Biochemist: This site on a Roadblock/LAMTOR2 domain-containing protein from Pleurotus mixes greasy helix and strand surfaces with charged loops. How does a nanobody cover the first while accommodating the second?

The target is: MSTPEIDHTLSLLSSHRTVLGYVVLSRGHPHGIVRQSGVIFDGEHGRKYAIAIGKIMESVQSSLEDLSDDPNGGDEVRFLRIRTKRHEIMVSPDDKYLLAVLHDPAS

The starting nanobody is: QWQLVESGGGLVQAGGSLRLSCTASGFTKDNKLTGWYRQTAGNEREWVAFILVVTFILYADSVKGRFTISRDNAKNTVYLQMNSLKPEDTAVYYCAALSISQLLISWGQGTPVTVSS

Folding the sequences together gives this model.
Amino acid sequence: MSTPEIDHTLSLLSSHRTVLGYVVLSRGHPHGIVRQSGVIFDGEHGRKYAIAIGKIMESVQSSLEDLSDDPNGGDEVRFLRIRTKRHEIMVSPDDKYLLAVLHDPAS
Amino acid sequence: QWQLVESGGGLVQAGGSLRLSCTASGFTKDNKLTGWYRQTAGNEREWVAFILVVTFILYADSVKGRFTISRDNAKNTVYLQMNSLKPEDTAVYYCAALSISQLLISWGQGTPVTVSS
Repeated sequence: MSTPEIDHTLSLLSSHRTVLGYVVLSRGHPHGIVRQSGVIFDGEHGRKYAIAIGKIMESVQSSLEDLSDDPNGGDEVRFLRIRTKRHEIMVSPDDKYLLAVLHDPAS
Repeated sequence: QWQLVESGGGLVQAGGSLRLSCTASGFTKDNKLTGWYRQTAGNEREWVAFILVVTFILYADSVKGRFTISRDNAKNTVYLQMNSLKPEDTAVYYCAALSISQLLISWGQGTPVTVSS
């Protein structure tokens, strides 16, 4: 499958009326922005917001690992949902990247 | 390498219902964004619905209110409940999973649905 199909798929996601934007971040340190959409991620504030989402996800993952006595690693975050007074941040981590979607839950 | 297998297609009268299933062999966290597409002969595949993990769901306007997508992670399965079917819903239905780590889409082999008037 080609890169245009994934870009089309992501554009369908971002076209939904409740979606404020999305970002795909690398999992490394420092986090890199691979894809983005939505004005919420534009500019320096948007870049800092995207990086902050990555740091939050990794901090949750690290805290769960610190709880485990297993030297081969602890539990893994499969999905992180954060509801703030302004909107909802959904983070779907993967081995190499993570996808974060910001939306207005409206419901 | 994972594979997607669709099932549940068939012949149904207009106004009827079908439930399609998409089961991932070797289901992994990579397939968290899963969707359904459909295709008629001689046309490009048409997007029908997406589900991100469990709760974030989007539908094409043509199926909104009639189709419901859902996921059962214990069974590694994504469902498409199709109600109030119309002849124009006749197509081969494909499930697709987006791999964020590989930045590509994996497809099943398809399940045909025929809606007779």

Structural biologist: All the structures and binding effects here come from computation, not measurement. Each step is compared with the incumbent, the best design so far. Numbering runs sequentially along each chain, without an antibody scheme.

Biochemist: After I105V in CDR3, how well does the nanobody bind?

Structural biologist: Far better, by prediction, so it becomes the incumbent. Isoleucine lies against the target's helical E5 and T9, whereas valine meets E5 and I6. Binder D61 also gains a salt bridge to target R17. The shorter side chain may let the helix seat more comfortably.

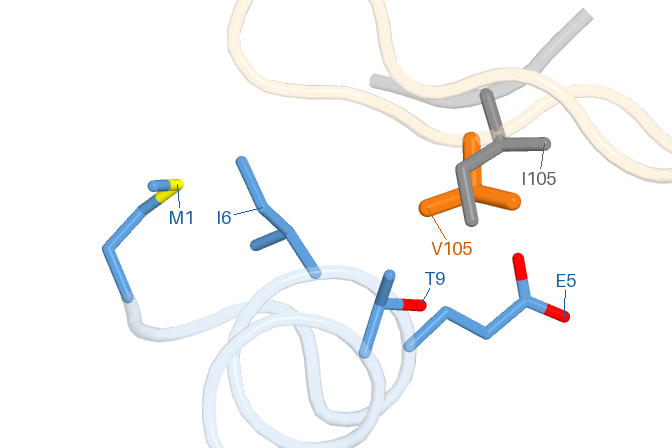
I105V near target E5, I6 and T9, with the old side chain gray, the new one orange and target residues blue. Each close-up shows one of several predicted models, with close polar atoms joined by dashes; the text follows the consensus of the predictions, so the two can differ.

Biochemist: Would F56Y with L104V outcompete the incumbent?

Structural biologist: No, it is expected to lose. In CDR2, tyrosine keeps phenylalanine's contacts with target strand residues M90, V101 and H103, adding a hydrogen bond to H103. Binder position 104 only grazes the target either way. This pair alone cannot assign blame.

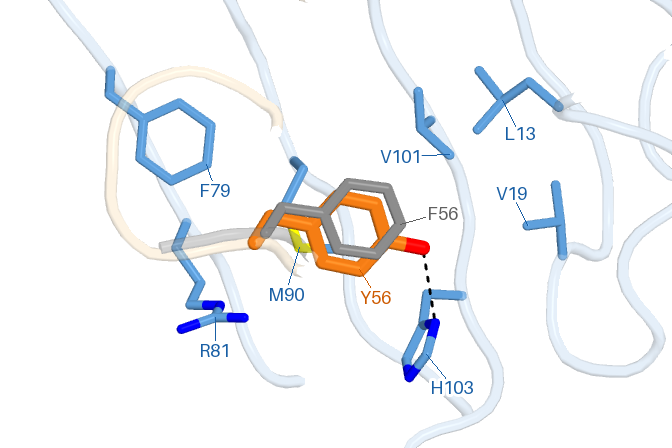
F56Y beside target M90, V101 and H103.

Biochemist: Does F56Y with Q102R weaken binding?

Structural biologist: Yes, in the prediction it does. Binder position 102 has no stable contact before or after, and Y56 retains the ring's partners. The salt bridge to target R17 disappears.

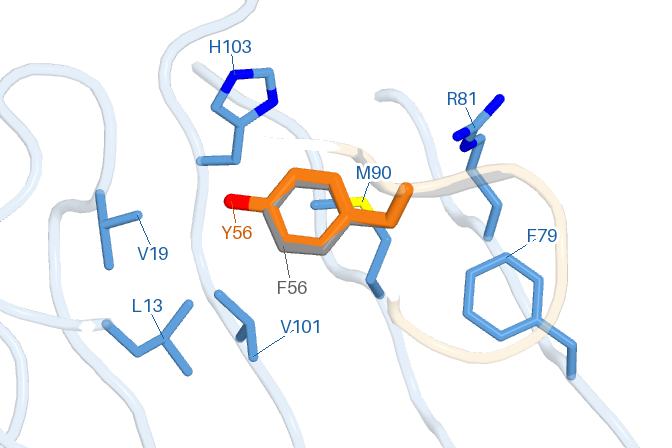
F56Y among target F79, M90, V101 and H103.

Biochemist: Does F56Y alone impair binding?

Structural biologist: Yes, predicted binding is greatly impaired. The ring meets the same residues, while binder L98 loses target T9. Those contacts don't explain so large a drop.

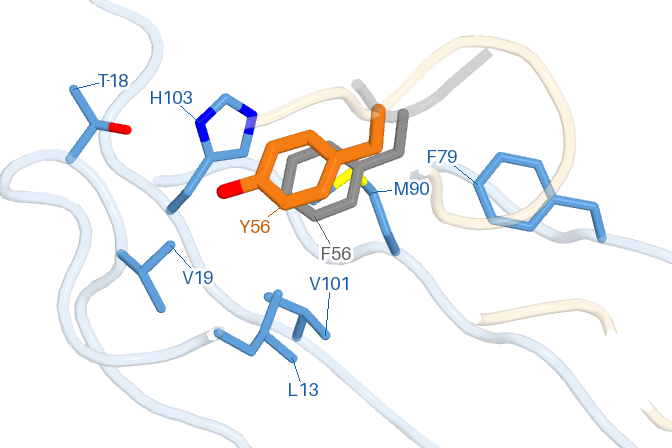
F56Y with target V19, M90, V101 and H103.

Biochemist: Better, worse or tie for I100L with S101N?

Structural biologist: Worse, as modelled. Binder L100 keeps target L99 but trades Y97 and L98 for D94. Binder N101 hydrogen-bonds to target D94 and the backbone of D95 and K96. The added polar bonds apparently fail to offset lost packing.

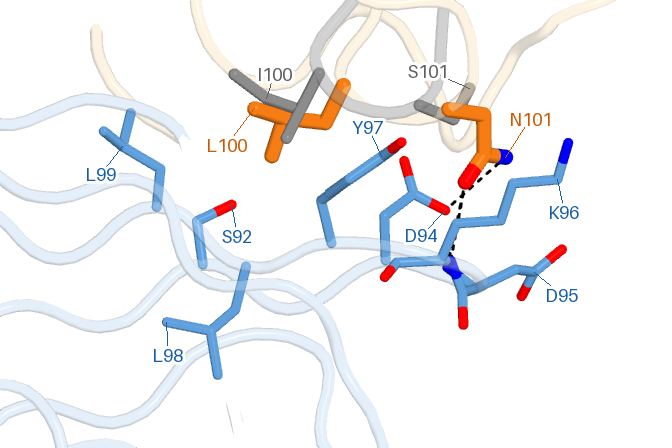
I100L and S101N along target D94 through L99.

Biochemist: How well does it bind after D30R and L52W?

Structural biologist: Less well, the prediction suggests. In CDR1, R30 replaces a repulsion from target D94 with salt bridges to D94 and D95. In CDR2, W52 extends beyond target F79 and S92 to M90, L99 and V101. However, binder F56 loses target V101, so the bulky ring may displace its neighbours.

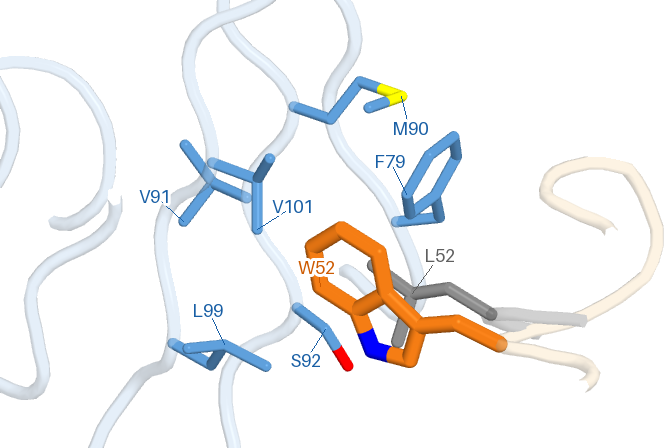
L52W near target F79, M90, S92, L99 and V101.

Biochemist: Would L98I with I100L beat the incumbent?

Structural biologist: Plausibly not; they are predicted to be evenly matched. Binder I98 still covers target I6, T9 and L10, and L100 again holds target D94 and L99. Swapping these similarly greasy isomers together seems tolerated, but the incumbent stays.

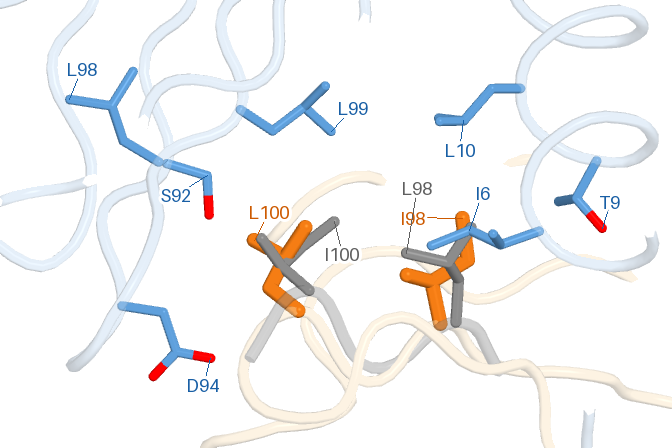
L98I and I100L with target I6, T9, L10, D94 and L99.

Biochemist: Do V53G and L104V weaken binding?

Structural biologist: No, they strengthen predicted binding, and both carry forward. Glycine gives up most contact with target F79, and position 104 still just brushes target I6. Elsewhere, binder D30 and K32 gain salt bridges to target R78 and D94 respectively. The loops may settle differently, though neither substitution is isolated.

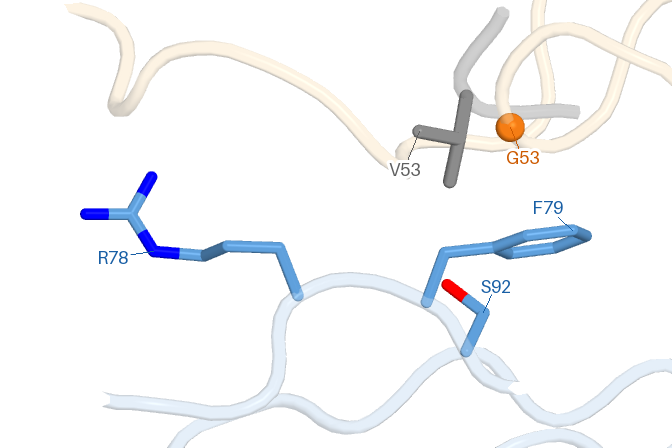
V53G beside target R78, F79 and S92.

Biochemist: Does F56Y impair this new incumbent?

Structural biologist: No, computed binding is left about intact, and the incumbent keeps phenylalanine. Tyrosine loses target L13 and hydrogen-bonds to H103, while binder T55 gains hydrogen bonds to target R81. The hydroxyl's cost seems to depend on the surrounding sequence.

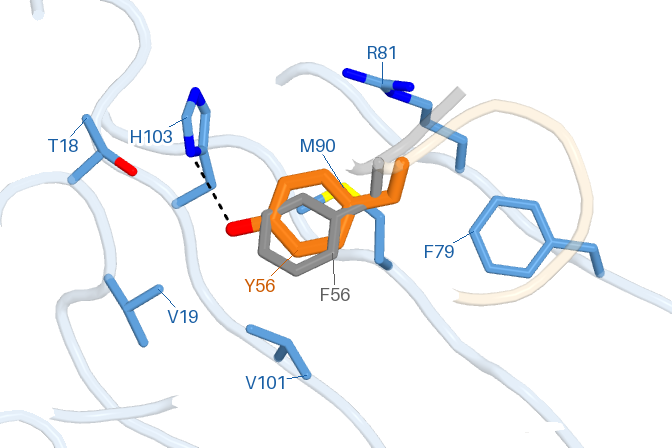
F56Y near target R81, M90, V101 and H103.

Biochemist: How would you tag F56L with S99T: better, worse or tie?

Structural biologist: Far worse, by prediction. Leucine keeps target M90 and H103 but loses L13 and V101, while binder position 99 stays marginal. Leucine probably underfills the ring's space, although S99T could contribute.

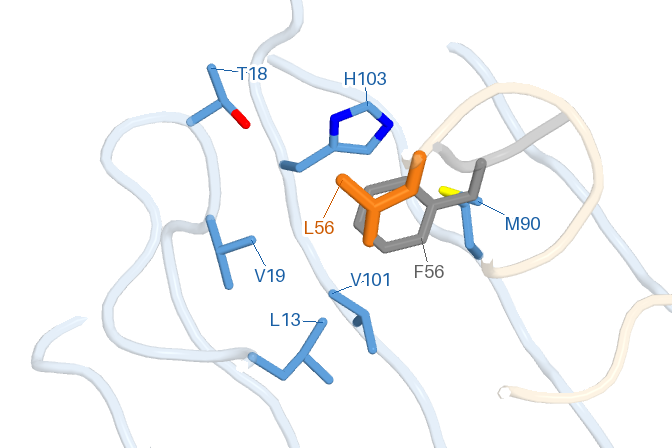
F56L among target L13, M90, V101 and H103.

Biochemist: How does binding fare after Y59Q and V105N?

Structural biologist: It is predicted to weaken. Binder position 59 loses its light touch on target H16. N105 keeps target E5 and hydrogen-bonds to T9, but leaves I6. A polar bond may be poor compensation for that hydrophobic contact.

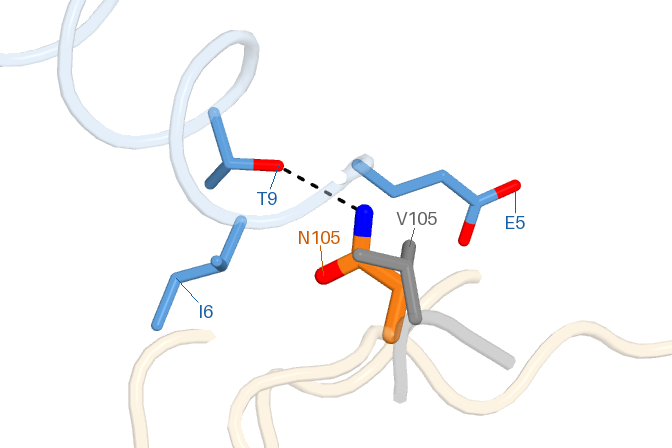
V105N against target E5, I6 and T9.

Biochemist: Would S101Y outcompete the incumbent?

Structural biologist: No, it is expected to lose heavily. Serine hydrogen-bonds to the backbone of target K96 and Y97. Tyrosine forfeits those bonds, resting against D95 and K96 and bonding to D94 through its own backbone. The ring is probably too large to tuck into this loop.

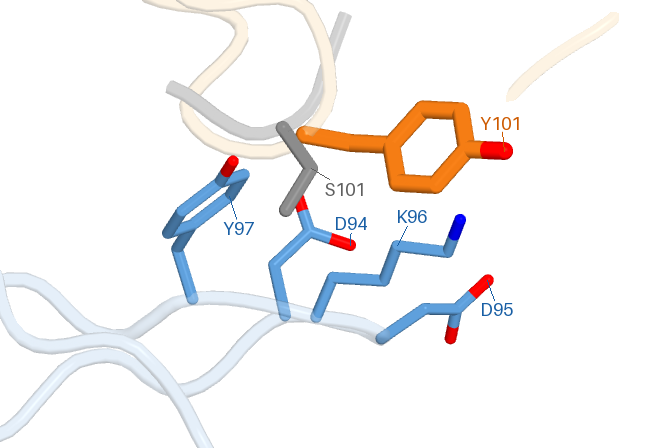
S101Y beside target D94, D95, K96 and Y97.

Biochemist: Do D30H and K32N weaken binding?

Structural biologist: No, modelled binding strengthens, making this the incumbent. H30 exchanges the salt bridge with target R78 for a hydrogen bond to D94. N32 drops lysine's bridge to D94 and has no lasting partner. The backbones of binder K29 and N31 gain bonds to target R78 and D94 respectively, so CDR1 may fit better as a whole.

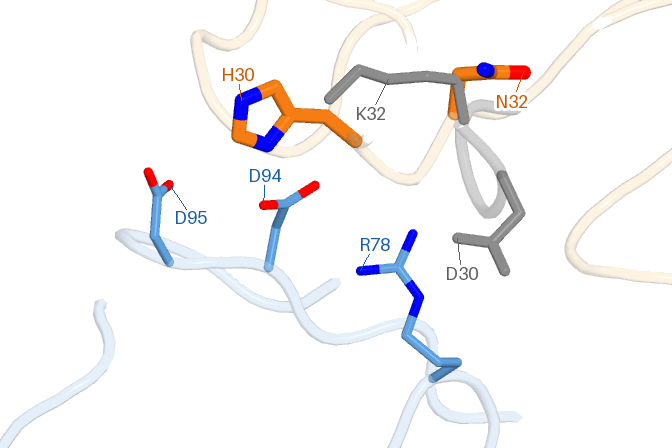
D30H and K32N near target R78, D94 and D95, with the old binder laid onto the new pose.

Biochemist: Does I100L with S101Y impair binding?

Structural biologist: Yes, severely, in the prediction. L100 adds target S92 and a backbone bond to Y97, but Y101 loses serine's hydrogen bond to target D95. The pose shifts, and binder N31 loses its bonds to target R78, P93 and D94. This fits the earlier trouble with S101Y alone.

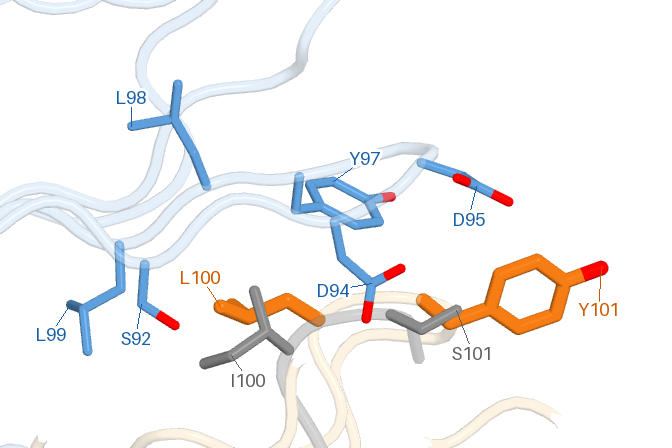
I100L and S101Y with target S92, D94, D95 and Y97.

Biochemist: Is N31Y with G53A better, worse or a tie?

Structural biologist: Worse, as computed. Alanine restores contact with target F79, but tyrosine finds no stable partner where asparagine bonds to target D94 and the backbone of R78 and P93. Losing that network is the likelier cause.

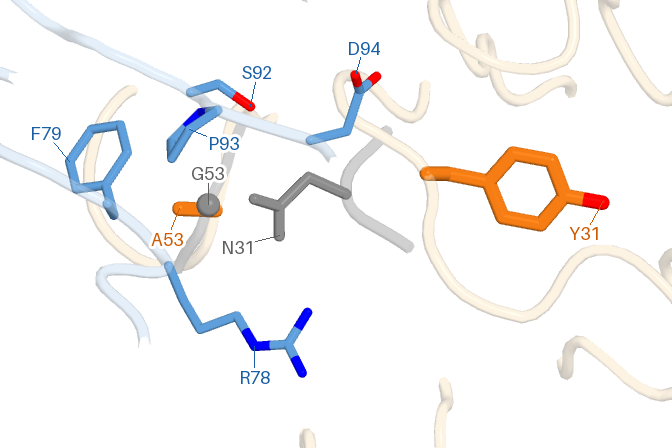
N31Y and G53A near target R78, F79, P93 and D94.

Biochemist: After S101H and V105H, how well does it bind?

Structural biologist: Far less well, by prediction. Binder H101 loses the bond to target D95, and H105 loses target I6. The nanobody shifts and its N31 bonds break. Both positions may be short of room, but their effects cannot be separated.

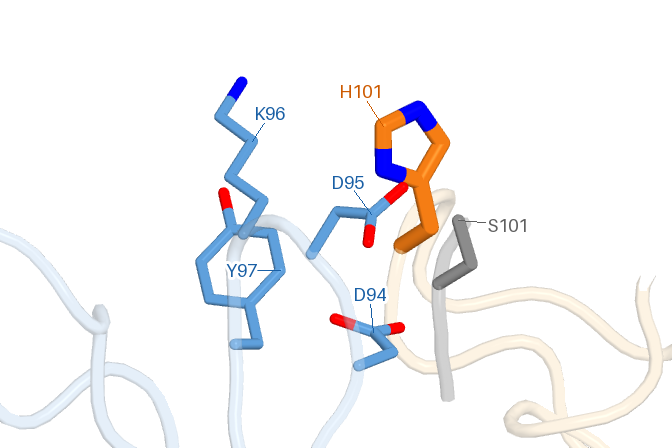
S101H beside target D94, D95, K96 and Y97.

Biochemist: Would N31Y with F56W outcompete the incumbent?

Structural biologist: No, it is predicted to lose. Tryptophan adds target L13, V19 and F79 and hydrogen-bonds to H103, but Y31 again abandons asparagine's network. That loss may outweigh the broader packing; tryptophan's own effect is unresolved.

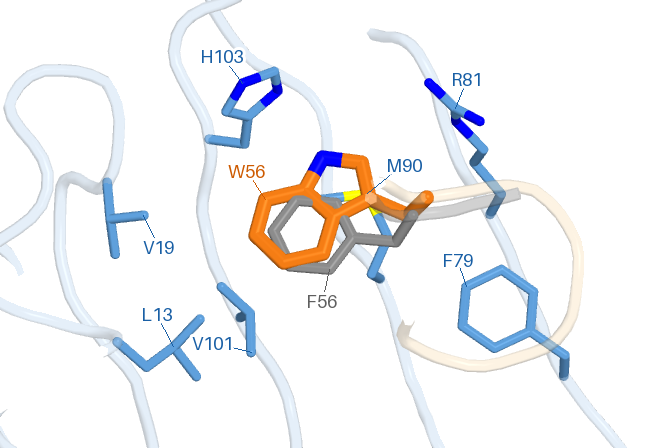
F56W among target L13, V19, F79, M90, V101 and H103.

Biochemist: Which design ranks highest overall?

Structural biologist: The one carrying D30H, K32N, V53G, L104V and I105V. It is predicted to bind far better than the start, with a confidently modelled interface.

Its sequence is: QWQLVESGGGLVQAGGSLRLSCTASGFTKHNNLTGWYRQTAGNEREWVAFILGVTFILYADSVKGRFTISRDNAKNTVYLQMNSLKPEDTAVYYCAALSISQLVVSWGQGTPVTVSS

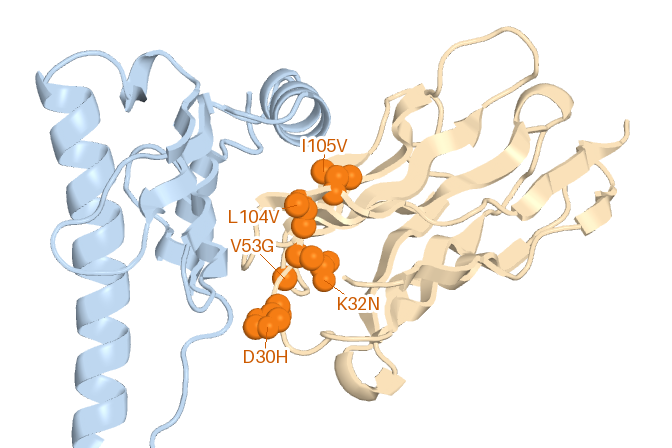
The final complex, with the target pale blue, the binder pale orange and side chains that differ from the start as orange spheres.

Biochemist: So what does this target want from a binder?

Structural biologist: The predictions favor hydrophobic coverage of its helix and strands. Binder F50, L98 and a compact V105 cover the helix from target E5 to L13, helped by framework Y37 and W47. On the strands, binder L52 and I100 meet target L99, binder L103 meets V24 and Y97, and the phenyl ring of F56 lies against target M90, V101 and H103.

At the charged loops, they favor well-placed hydrogen bonds: binder H30 and N31 around target R78, P93 and D94, and a small S101 beside target D95.

They disfavor rings at binder position 101 and give no advantage to tyrosine at 56. From paired substitutions only, they also caution against tyrosine at 31, leucine at 56 and polar residues at 105. Added salt bridges or bulk are no assurance of better predicted binding when neighbouring contacts are lost.